A binder for this bacterial cytidine deaminase has to cover a chemically mixed surface, built largely from loops. Aromatic rings and a proline offer nonpolar faces, while lysines, an arginine and backbone groups need water or polar partners. The starting design is a helical minibinder of 83 residues. All structures and shifts in binding described here come from computation, not experiment.

Target sequence: MNIEKLIKIAIENLKNSYSPYSKFKVSAVLETKEGELYTGVNIENASYPAGICAERVAIFKAISEGKKDFKRLVLIAEANNKLKIAYPCGICRQVLNEFKTNNFEIIVASSINNYKIYNIDELLPYSFGSKDMED

Starting binder: GPLSKEEIAERLRELLEVVEEFARTEDRDVLEEALEMAMTLMGDIRERQAASDDADEDLYEWSEMAMGALEYLEAMEAYYAAH

Structure prediction before any mutation:
């Protein structure tokens, strides 16, 4: 499936986000190497730690069905009725790294025609928790 | 009532200072203080966000920073409990 079609699916699923607190809707589409798709949206909670990000929902659905070989992950956000690029958070980068394979692509998009492609190794050296918190 | 954005920003700066102190000293009492501060701040941010109809990019970014701090502190707590 091409990247633009994956982004289109991610955009359509934004409406399923449960984000009453931040008002940021985030949607993820995970594609396996076999071409299967697993979607996820952020699900917030008044107690922040009880929430879960979109990419983890998608990944954990795939894992719980025994799928571990990932090809691409698409992320997109919406805030104030505008589509926006969203990057994976630090925990999500570590979760993605656990299951990385050759040529696993992370696609962050703001439209079907505006996106950036990373591999997970490009994102790990700059993860929020380890680098931004240097003490 | 909910804290102002200015108060939240100040609480975030304070949290990061205590996290730095913990990283420097490895003091378990400082770790516990930082954990409580992080959890409280996340609640304060959620309360402020709930009071607004619009997404606030500063609050969103600050919540991601506070969550990153909390995740680091929880990882350290788990490490000390196992060792």
């Amino acid at each position: 499936m091409n990247i633009e079609k994956l982004i289109k699916i991610a955009i359509e699923n934004l409406k399923n986000s449960y984000s009453p607190y931040s008002k940021f809707k985030v949607s993820a589409v995970l594609e396996t190497k076999e071409g299967e798709l697993y979607t996820g949206v952020n699900i917030e909670n008044a107690s922040y730690p009880a929430g879960i990000c979109a990419e983890r929902v998608a990944i954990f659905k795939a894992i719980s069905e025994g799928k571990k070989d990932f090809k691409r992950l698409v992320l997109i956000a919406e805030a104030n009725n505008k589509l926006k690029i969203a990057y994976p958070c630090g925990i999500c980068r570590q979760v993605l790294n656990e299951f990385k394979t050759n040529n696993f692509e992370i696609i962050v998009a703001s439209s079907i025609n505006n996106y950036k492609i990373y591999n997970i190794d490009e994102l790990l050296p700059y993860s929020f928790g380890s680098k931004d918190m240097e003490d | 009532g909910p804290l102002s954005k200015e108060e939240i920003a100040e609480r975030l700066r304070e949290l990061l200072e205590v996290v730095e102190e913990f990283a420097r000293t490895e003091d378990r009492d400082v770790l516990e203080e930082a954990l409580e501060m992080a959890m409280t701040l996340m609640g304060d941010i959620r309360e402020r966000q709930a009071a607004s109809d619009d997404a606030d990019e500063d609050l969103y970014e600050w919540s991601e920073m506070a969550m990153g701090a909390l995740e680091y502190l929880e990882a350290m707590e788990a490490y000390y409990a196992a060792h």

The starting design is the first lead, and every variant is made from the current lead and compared with it. Changes are always in the binder.

## Variant 1: positions 39 and 55

Problem: What happens with M39->I in helix 2 and A55->Q in the loop that follows it?

Solution: The variant ranks lower, with no reliable placement on the target. In the lead, M39 rests on target P49, while A55 lies against target K23 and F24 and hydrogen-bonds through its backbone to N80. Either change could disturb that fit.

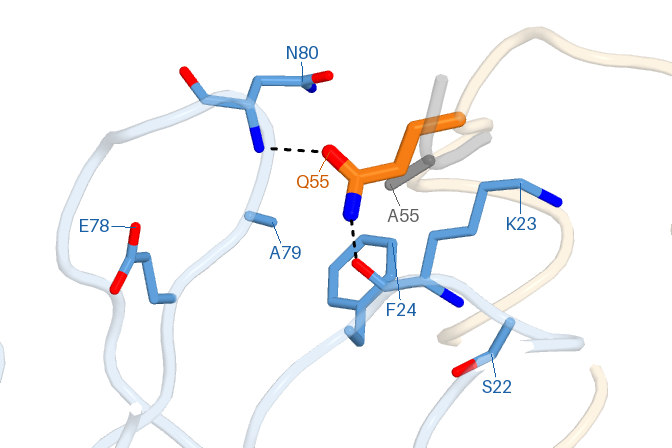
A55->Q near target K23, F24 and N80, with the old side chain gray, the new one orange and target residues blue. These views use one predicted model apiece and draw its polar contacts as dashes; the text goes by what most predictions agree on, which may be fewer bonds.

## Variant 2: positions 20 and 55

Problem: How do E20->D in helix 1 and A55->F in the loop fare?

Solution: The pair is predicted to be harmless, but the lead stays. Position 20 has no stable contact either way. F55 keeps target K23 and F24 and reaches A79, so a ring fits here. Binder R46 gains target A46, but the backbone bond to target N80 and binder E57's salt bridge to target K84 disappear, perhaps cancelling the gains.

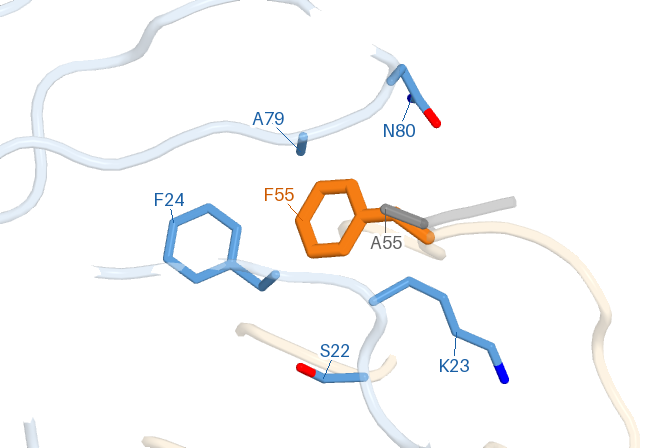
A55->F beside target K23, F24, A79 and N80.

## Variant 3: positions 50 and 56

Problem: What follows from A50->V in helix 2 and D56->Y in the loop?

Solution: This variant scores below the lead, and its binding mode is uncertain. A50 only grazes target Y21 and K23, as D56 does target S22 and F24. Such light contacts explain little, though added bulk might crowd the target loop.

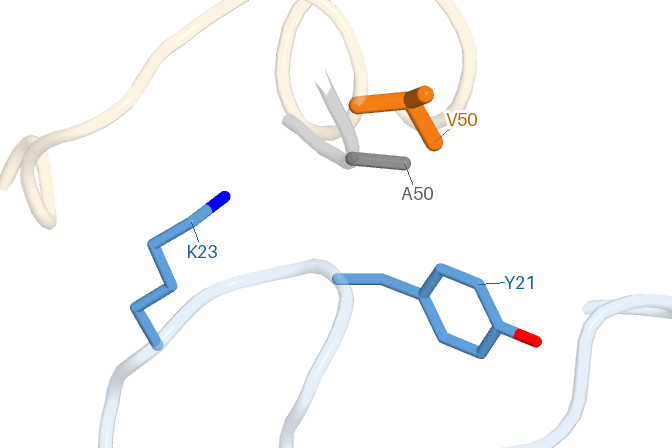
A50->V near target Y21 and K23.

## Variant 4: positions 39 and 56

Problem: How does the binder respond to M39->G in helix 2 with D56->P in the loop?

Solution: It ranks worse and cannot be docked with confidence. Glycine removes the side chain that meets target P49, and proline restricts the backbone near target S22 and F24. Either could be responsible.

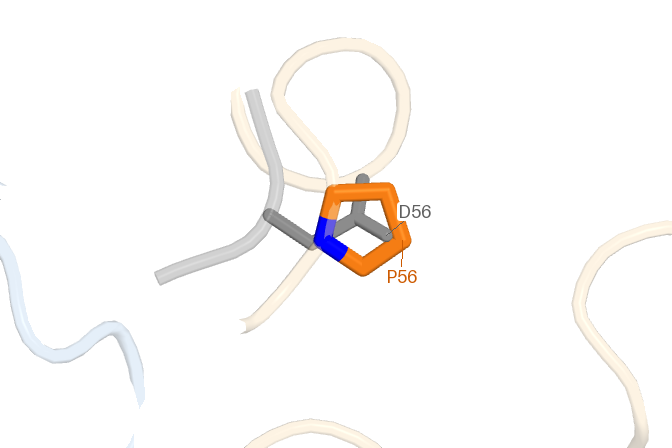
D56->P, with the variant laid onto the earlier design's pose and no target residue close enough to draw.

## Variant 5: positions 49 and 52

Problem: What about Q49->R in helix 2 and S52->D in the loop?

Solution: Together they are predicted to be harmful, leaving no trustworthy pose. Binder Q49 sits against target Y21 and S22, and both original residues form backbone hydrogen bonds with target K23. New charges may upset this arrangement, particularly an arginine so near a lysine.

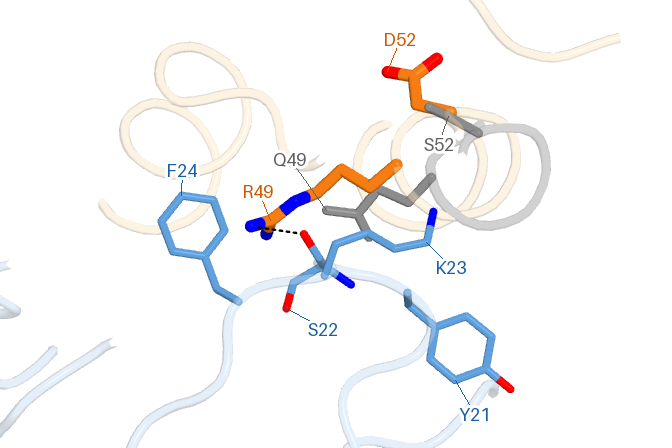
Q49->R and S52->D beside target Y21, S22, K23 and F24.

## Variant 6: positions 54 and 71

Problem: Where do D54->N in the loop and E71->I in helix 3 leave the design?

Solution: It ranks about level with the lead, which is retained. Position 54 still brushes target K23 and N80. I71 leans on target I91 as glutamate does, and binder M67 adds target P49 and I91. The extra nonpolar contact brings no clear advantage.

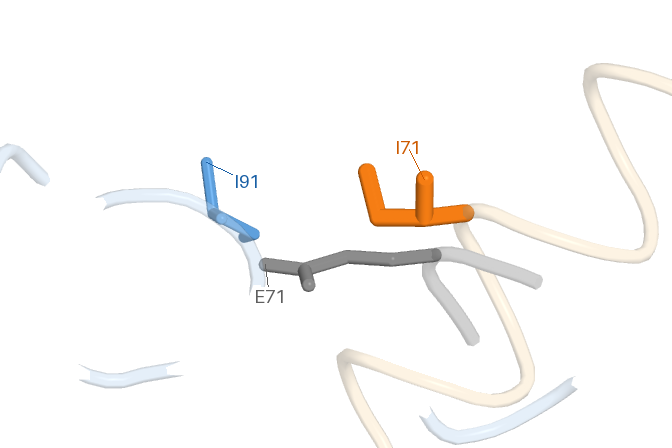
E71->I next to target I91.

## Variant 7: positions 56 and 57

Problem: What comes of D56->N in the loop and E57->D in helix 3?

Solution: The variant is inferior by the score, and its position on the target is unresolved. D56 has only glancing contacts, but E57 forms a salt bridge with target K84. Aspartate keeps the charge on a shorter arm and may fall short, although N56 could also contribute.

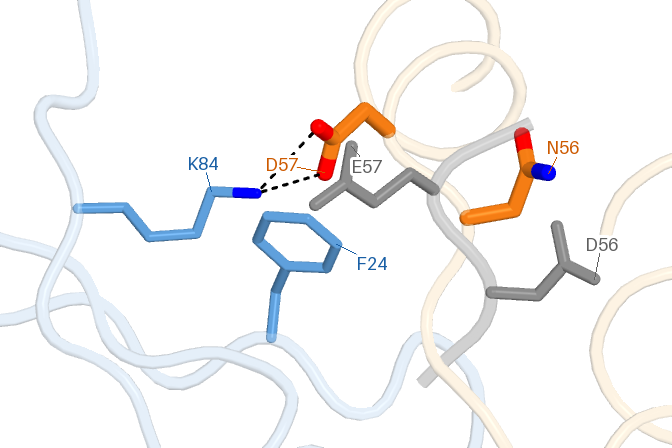
E57->D and D56->N near target F24 and K84.

## Variant 8: positions 55 and 71

Problem: How do A55->I in the loop and E71->Q in helix 3 compare with the lead?

Solution: They rank lower, without a dependable pose. A55 normally meets target K23, F24 and N80, and E71 meets target I91. Since the F55 variant holds level, size alone is an unlikely explanation. Isoleucine's branching near the backbone, or Q71, may matter.

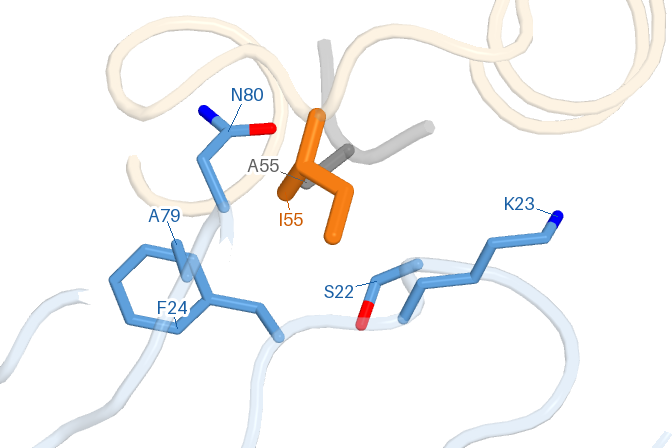
A55->I among target K23, F24, A79 and N80.

## Variant 9: positions 20 and 46

Problem: What is the effect of E20->P in helix 1 and R46->S in helix 2?

Solution: The design scores below the lead and has no convincing docked structure. R46 lies against target Y21 and Y48 and hydrogen-bonds to the backbone of N45, a span serine cannot cover. E20 makes no lasting contact, but proline could disrupt its helix.

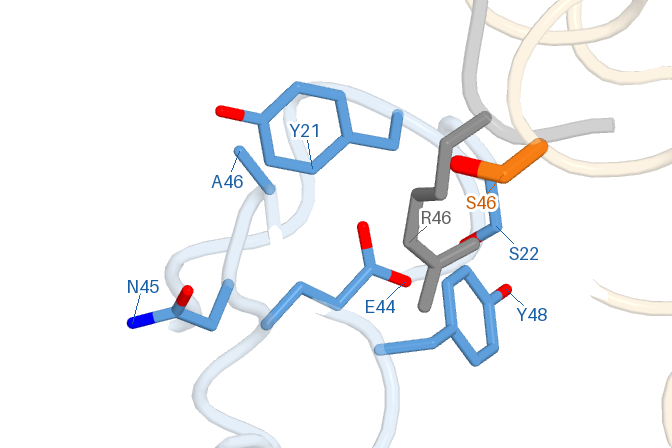
R46->S near target Y21, N45, A46 and Y48.

## Variant 10: positions 64 and 65

Problem: What do E64->F and M65->L, both in helix 3, do?

Solution: The ranking is essentially unchanged, so neither is kept. F64 trades glutamate's hydrogen bond to target Y48 for packing against C89, and L65 loses a faint contact with target F128. That hydrogen bond appears replaceable.

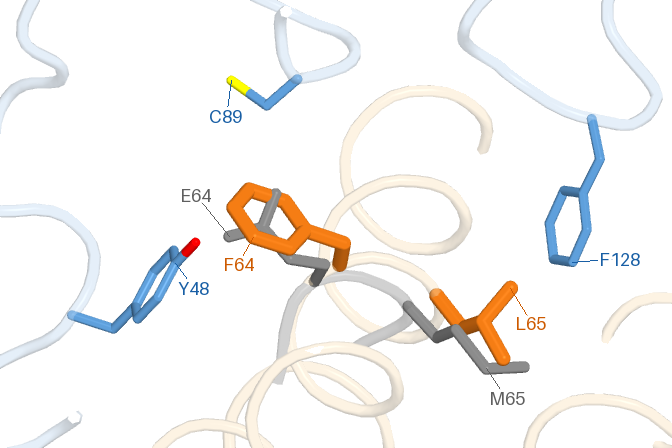
E64->F and M65->L with target Y48, C89 and F128.

## Variant 11: positions 42 and 53

Problem: How do M42->L in helix 2 and D53->E in the loop perform?

Solution: The variant ranks far higher and becomes the current lead. L42 packs against target Y48 as methionine does, and position 53 still only skims target K23. The new contacts are elsewhere: binder R46 reaches target A46, binder S63 hydrogen-bonds to target Y48, and binder M67 meets target P49. The less flexible leucine may seat the helices better around the tyrosine, though its effect is not separated from that of E53.

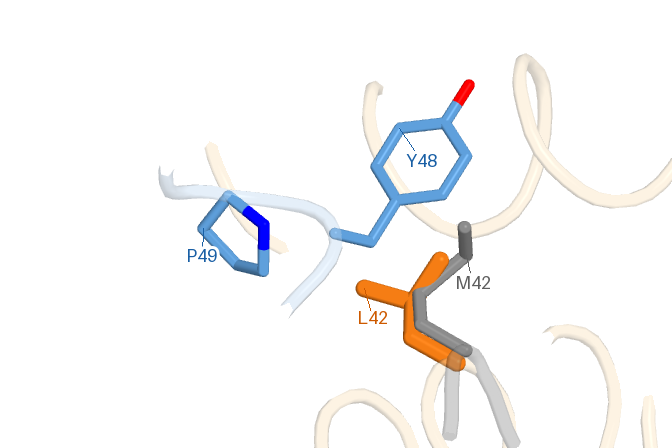
M42->L beside target Y48 and P49.

## Variant 12: positions 49 and 64

Problem: What results from Q49->E in helix 2 and E64->Q in helix 3?

Solution: The pair is predicted to be helpful, and both changes are carried forward. E49 keeps the contacts with target Y21 and S22 and the backbone bond to K23. Position 64, by now only lightly touching target Y48 and C89, stays that way. The contacts do not explain the gain, though a negative charge nearer target K23 may help.

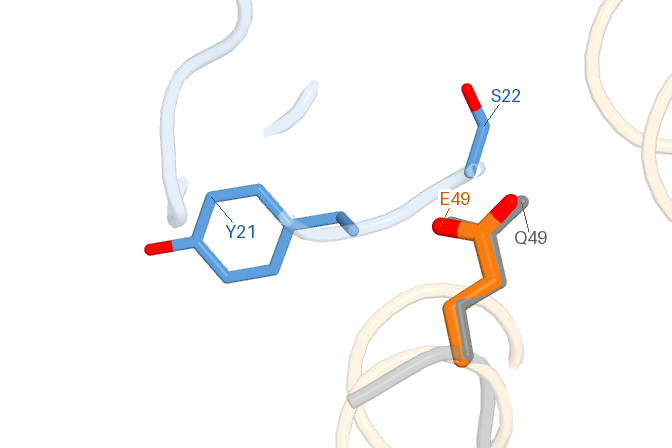
Q49->E beside target Y21 and S22.

## Variant 13: positions 42 and 67

Problem: What happens with L42->W in helix 2 and M67->I in helix 3?

Solution: This variant scores far below the lead. W42 spreads over target A46, S47 and Y48, while I67 keeps Y48 but loses P49. The binder shifts: its M39 and L70 gain target Y48 and its A55 gains target A79, but M39 leaves target P49 and R46 leaves target A46 and Y48. The large indole may push its neighbors out of place.

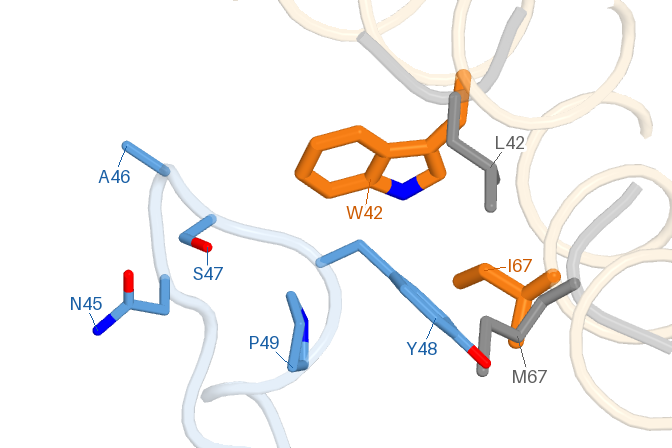
L42->W and M67->I around target A46, S47, Y48 and P49.

## Variant 14: positions 57 and 67

Problem: How do E57->Q and M67->W, both in helix 3, turn out?

Solution: They rank worse. Q57 still touches target F24 but loses the packing and salt bridge with K84. W67 keeps target Y48 and exchanges P49 for G51 and I52, and binder L70 also loses target P49. The lost charge pair and the uncovered proline are both plausible costs.

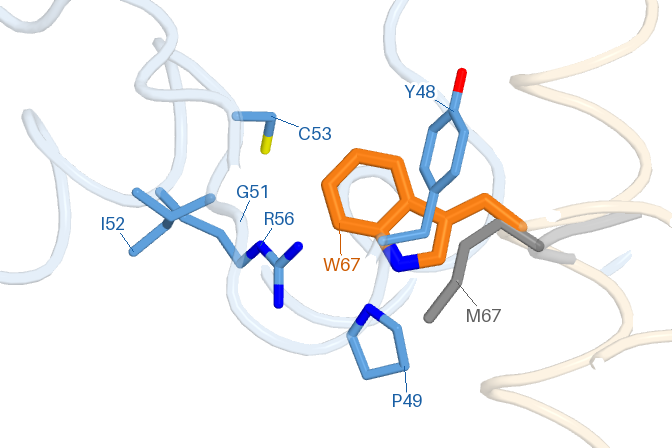
M67->W near target Y48, P49, G51 and I52.

## Variant 15: positions 49 and 63

Problem: What do E49->F in helix 2 and S63->N in helix 3 bring?

Solution: The result is far inferior by the score. F49 preserves the contacts with target Y21, S22 and K23, but N63 loses serine's packing and hydrogen bond with target Y48. The pose moves, taking binder M39 and M67 off target P49 and binder A55 off target F24. New links from binder R46 to the target A46 backbone and from binder E71 to target R56 do not compensate. Asparagine may be too large beside the tyrosine, and the lost charge at 49 may also count.

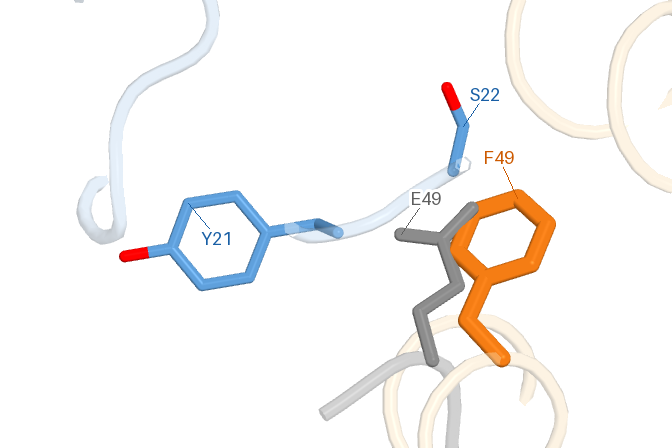
E49->F beside target Y21 and S22.

## Variant 16: positions 19 and 69

Problem: What follows from V19->A in helix 1 and A69->N in helix 3?

Solution: The pair is predicted to be harmful. V19 packs against target F128 and A69 grazes it, whereas neither replacement holds a contact, and the binder moves. This ring seems to prefer nonpolar neighbors, although the binder's own packing could also be affected.

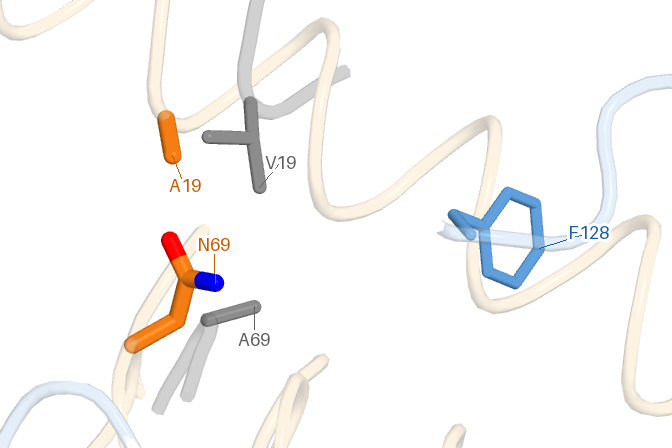
A69->N and V19->A near target F128.

## Variant 17: positions 42 and 54

Problem: How does the design fare with L42->G in helix 2 and D54->H in the loop?

Solution: It ranks far lower. G42 scarcely reaches target Y48, while position 54 remains marginal to target K23 and N80. Binder S63 and M67 gain backbone bonds to the tyrosine and binder A66 packs against it, but S63 loses its own packing and binder R46 leaves target A46. The missing leucine is the likelier cause, as glycine leaves a gap and destabilizes helices.

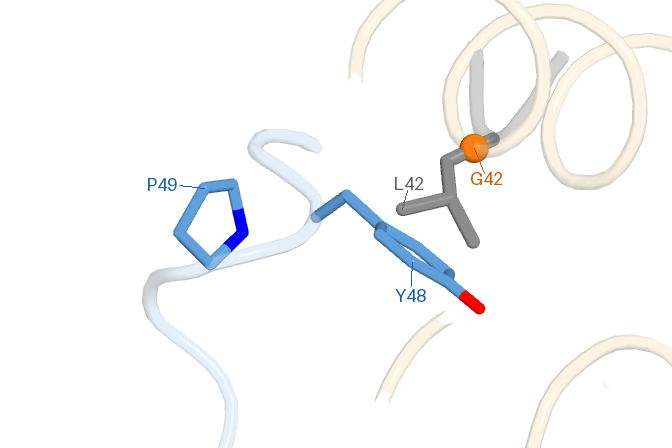
L42->G near target Y48 and P49.

## Variant 18: positions 39 and 63

Problem: What comes of M39->L in helix 2 and S63->G in helix 3?

Solution: The variant scores above the lead and replaces it. L39 has a lighter contact with target P49 than methionine does. Serine's side-chain contacts with target Y48 give way to backbone hydrogen bonds from both G63 and Q64 of the binder. Removing the side chain may let the tyrosine approach helix 3, though L39 could share the credit.

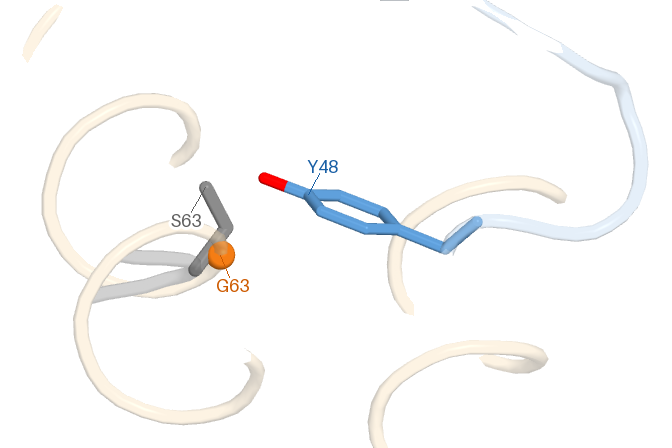
S63->G beside target Y48.

## Variant 19: positions 46 and 49

Problem: What is the effect of R46->Q and E49->D, both in helix 2?

Solution: The variant ranks about the same, and the lead stands. Q46 keeps target A46 and Y48 but loses Y21 and the bond to N45. D49 retains glutamate's contacts and adds a hydrogen bond to target Y48. Binder L42 gains target P49 and binder A55 gains target A79, while the backbone bonds from G63 and Q64 vanish. Gains and losses appear to balance.

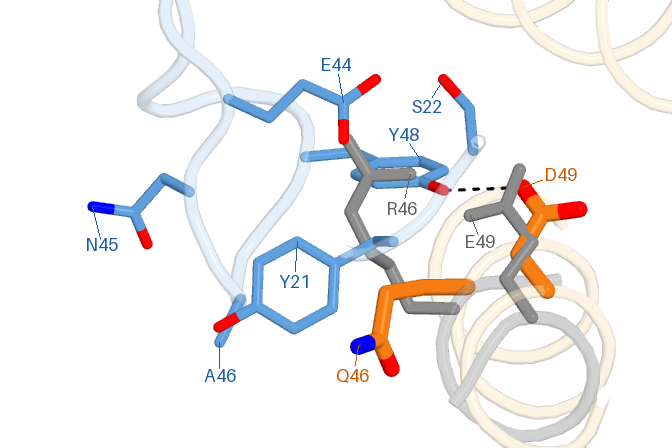
R46->Q and E49->D among target Y21, S22, N45, A46 and Y48.

## What the target asks of a binder

The best design is variant 18, carrying M39->L, M42->L, Q49->E, D53->E, S63->G and E64->Q. It ranks far higher than the start, and its interface is predicted with confidence.

Final binder: GPLSKEEIAERLRELLEVVEEFARTEDRDVLEEALEMALTLLGDIREREAASEDADEDLYEWGQMAMGALEYLEAMEAYYAAH

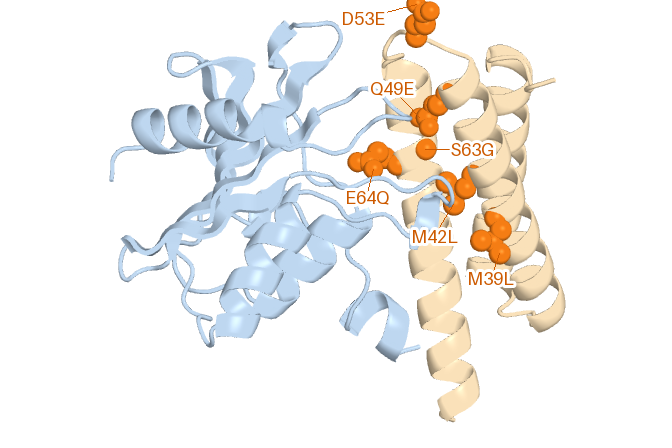
The final complex, with the target pale blue, the binder pale orange and side chains that differ from the start as orange spheres.

Because the changes come in pairs, preferences at single positions are inferences. The predictions favor a close fit around target Y48 and P49: a medium-sized nonpolar leucine at binder position 42, glycine at 63 with the backbone there and at 64 bonding to the tyrosine, and nonpolar M67 and L70 over the proline. Position 46 suits a long polar side chain, arginine or glutamine.

Along target Y21 to F24, they favor an acidic residue at binder position 49, backbone bonds from 49, 52 and 55, and packing from A55 and Y60. Binder E57 supplies the charge and reach for target K84. Binder E71 pairs with target R56 and touches I91, though isoleucine is tolerated there, and binder Y72 provides an aromatic partner for target F128.

The predictions argue against tryptophan or glycine at binder position 42, asparagine at 63, shortening or neutralizing E57, and changes that strip nonpolar cover from target F128 or pull binder M67 off target P49. Extra contacts elsewhere do not appear to repay a disturbed fit around target Y48.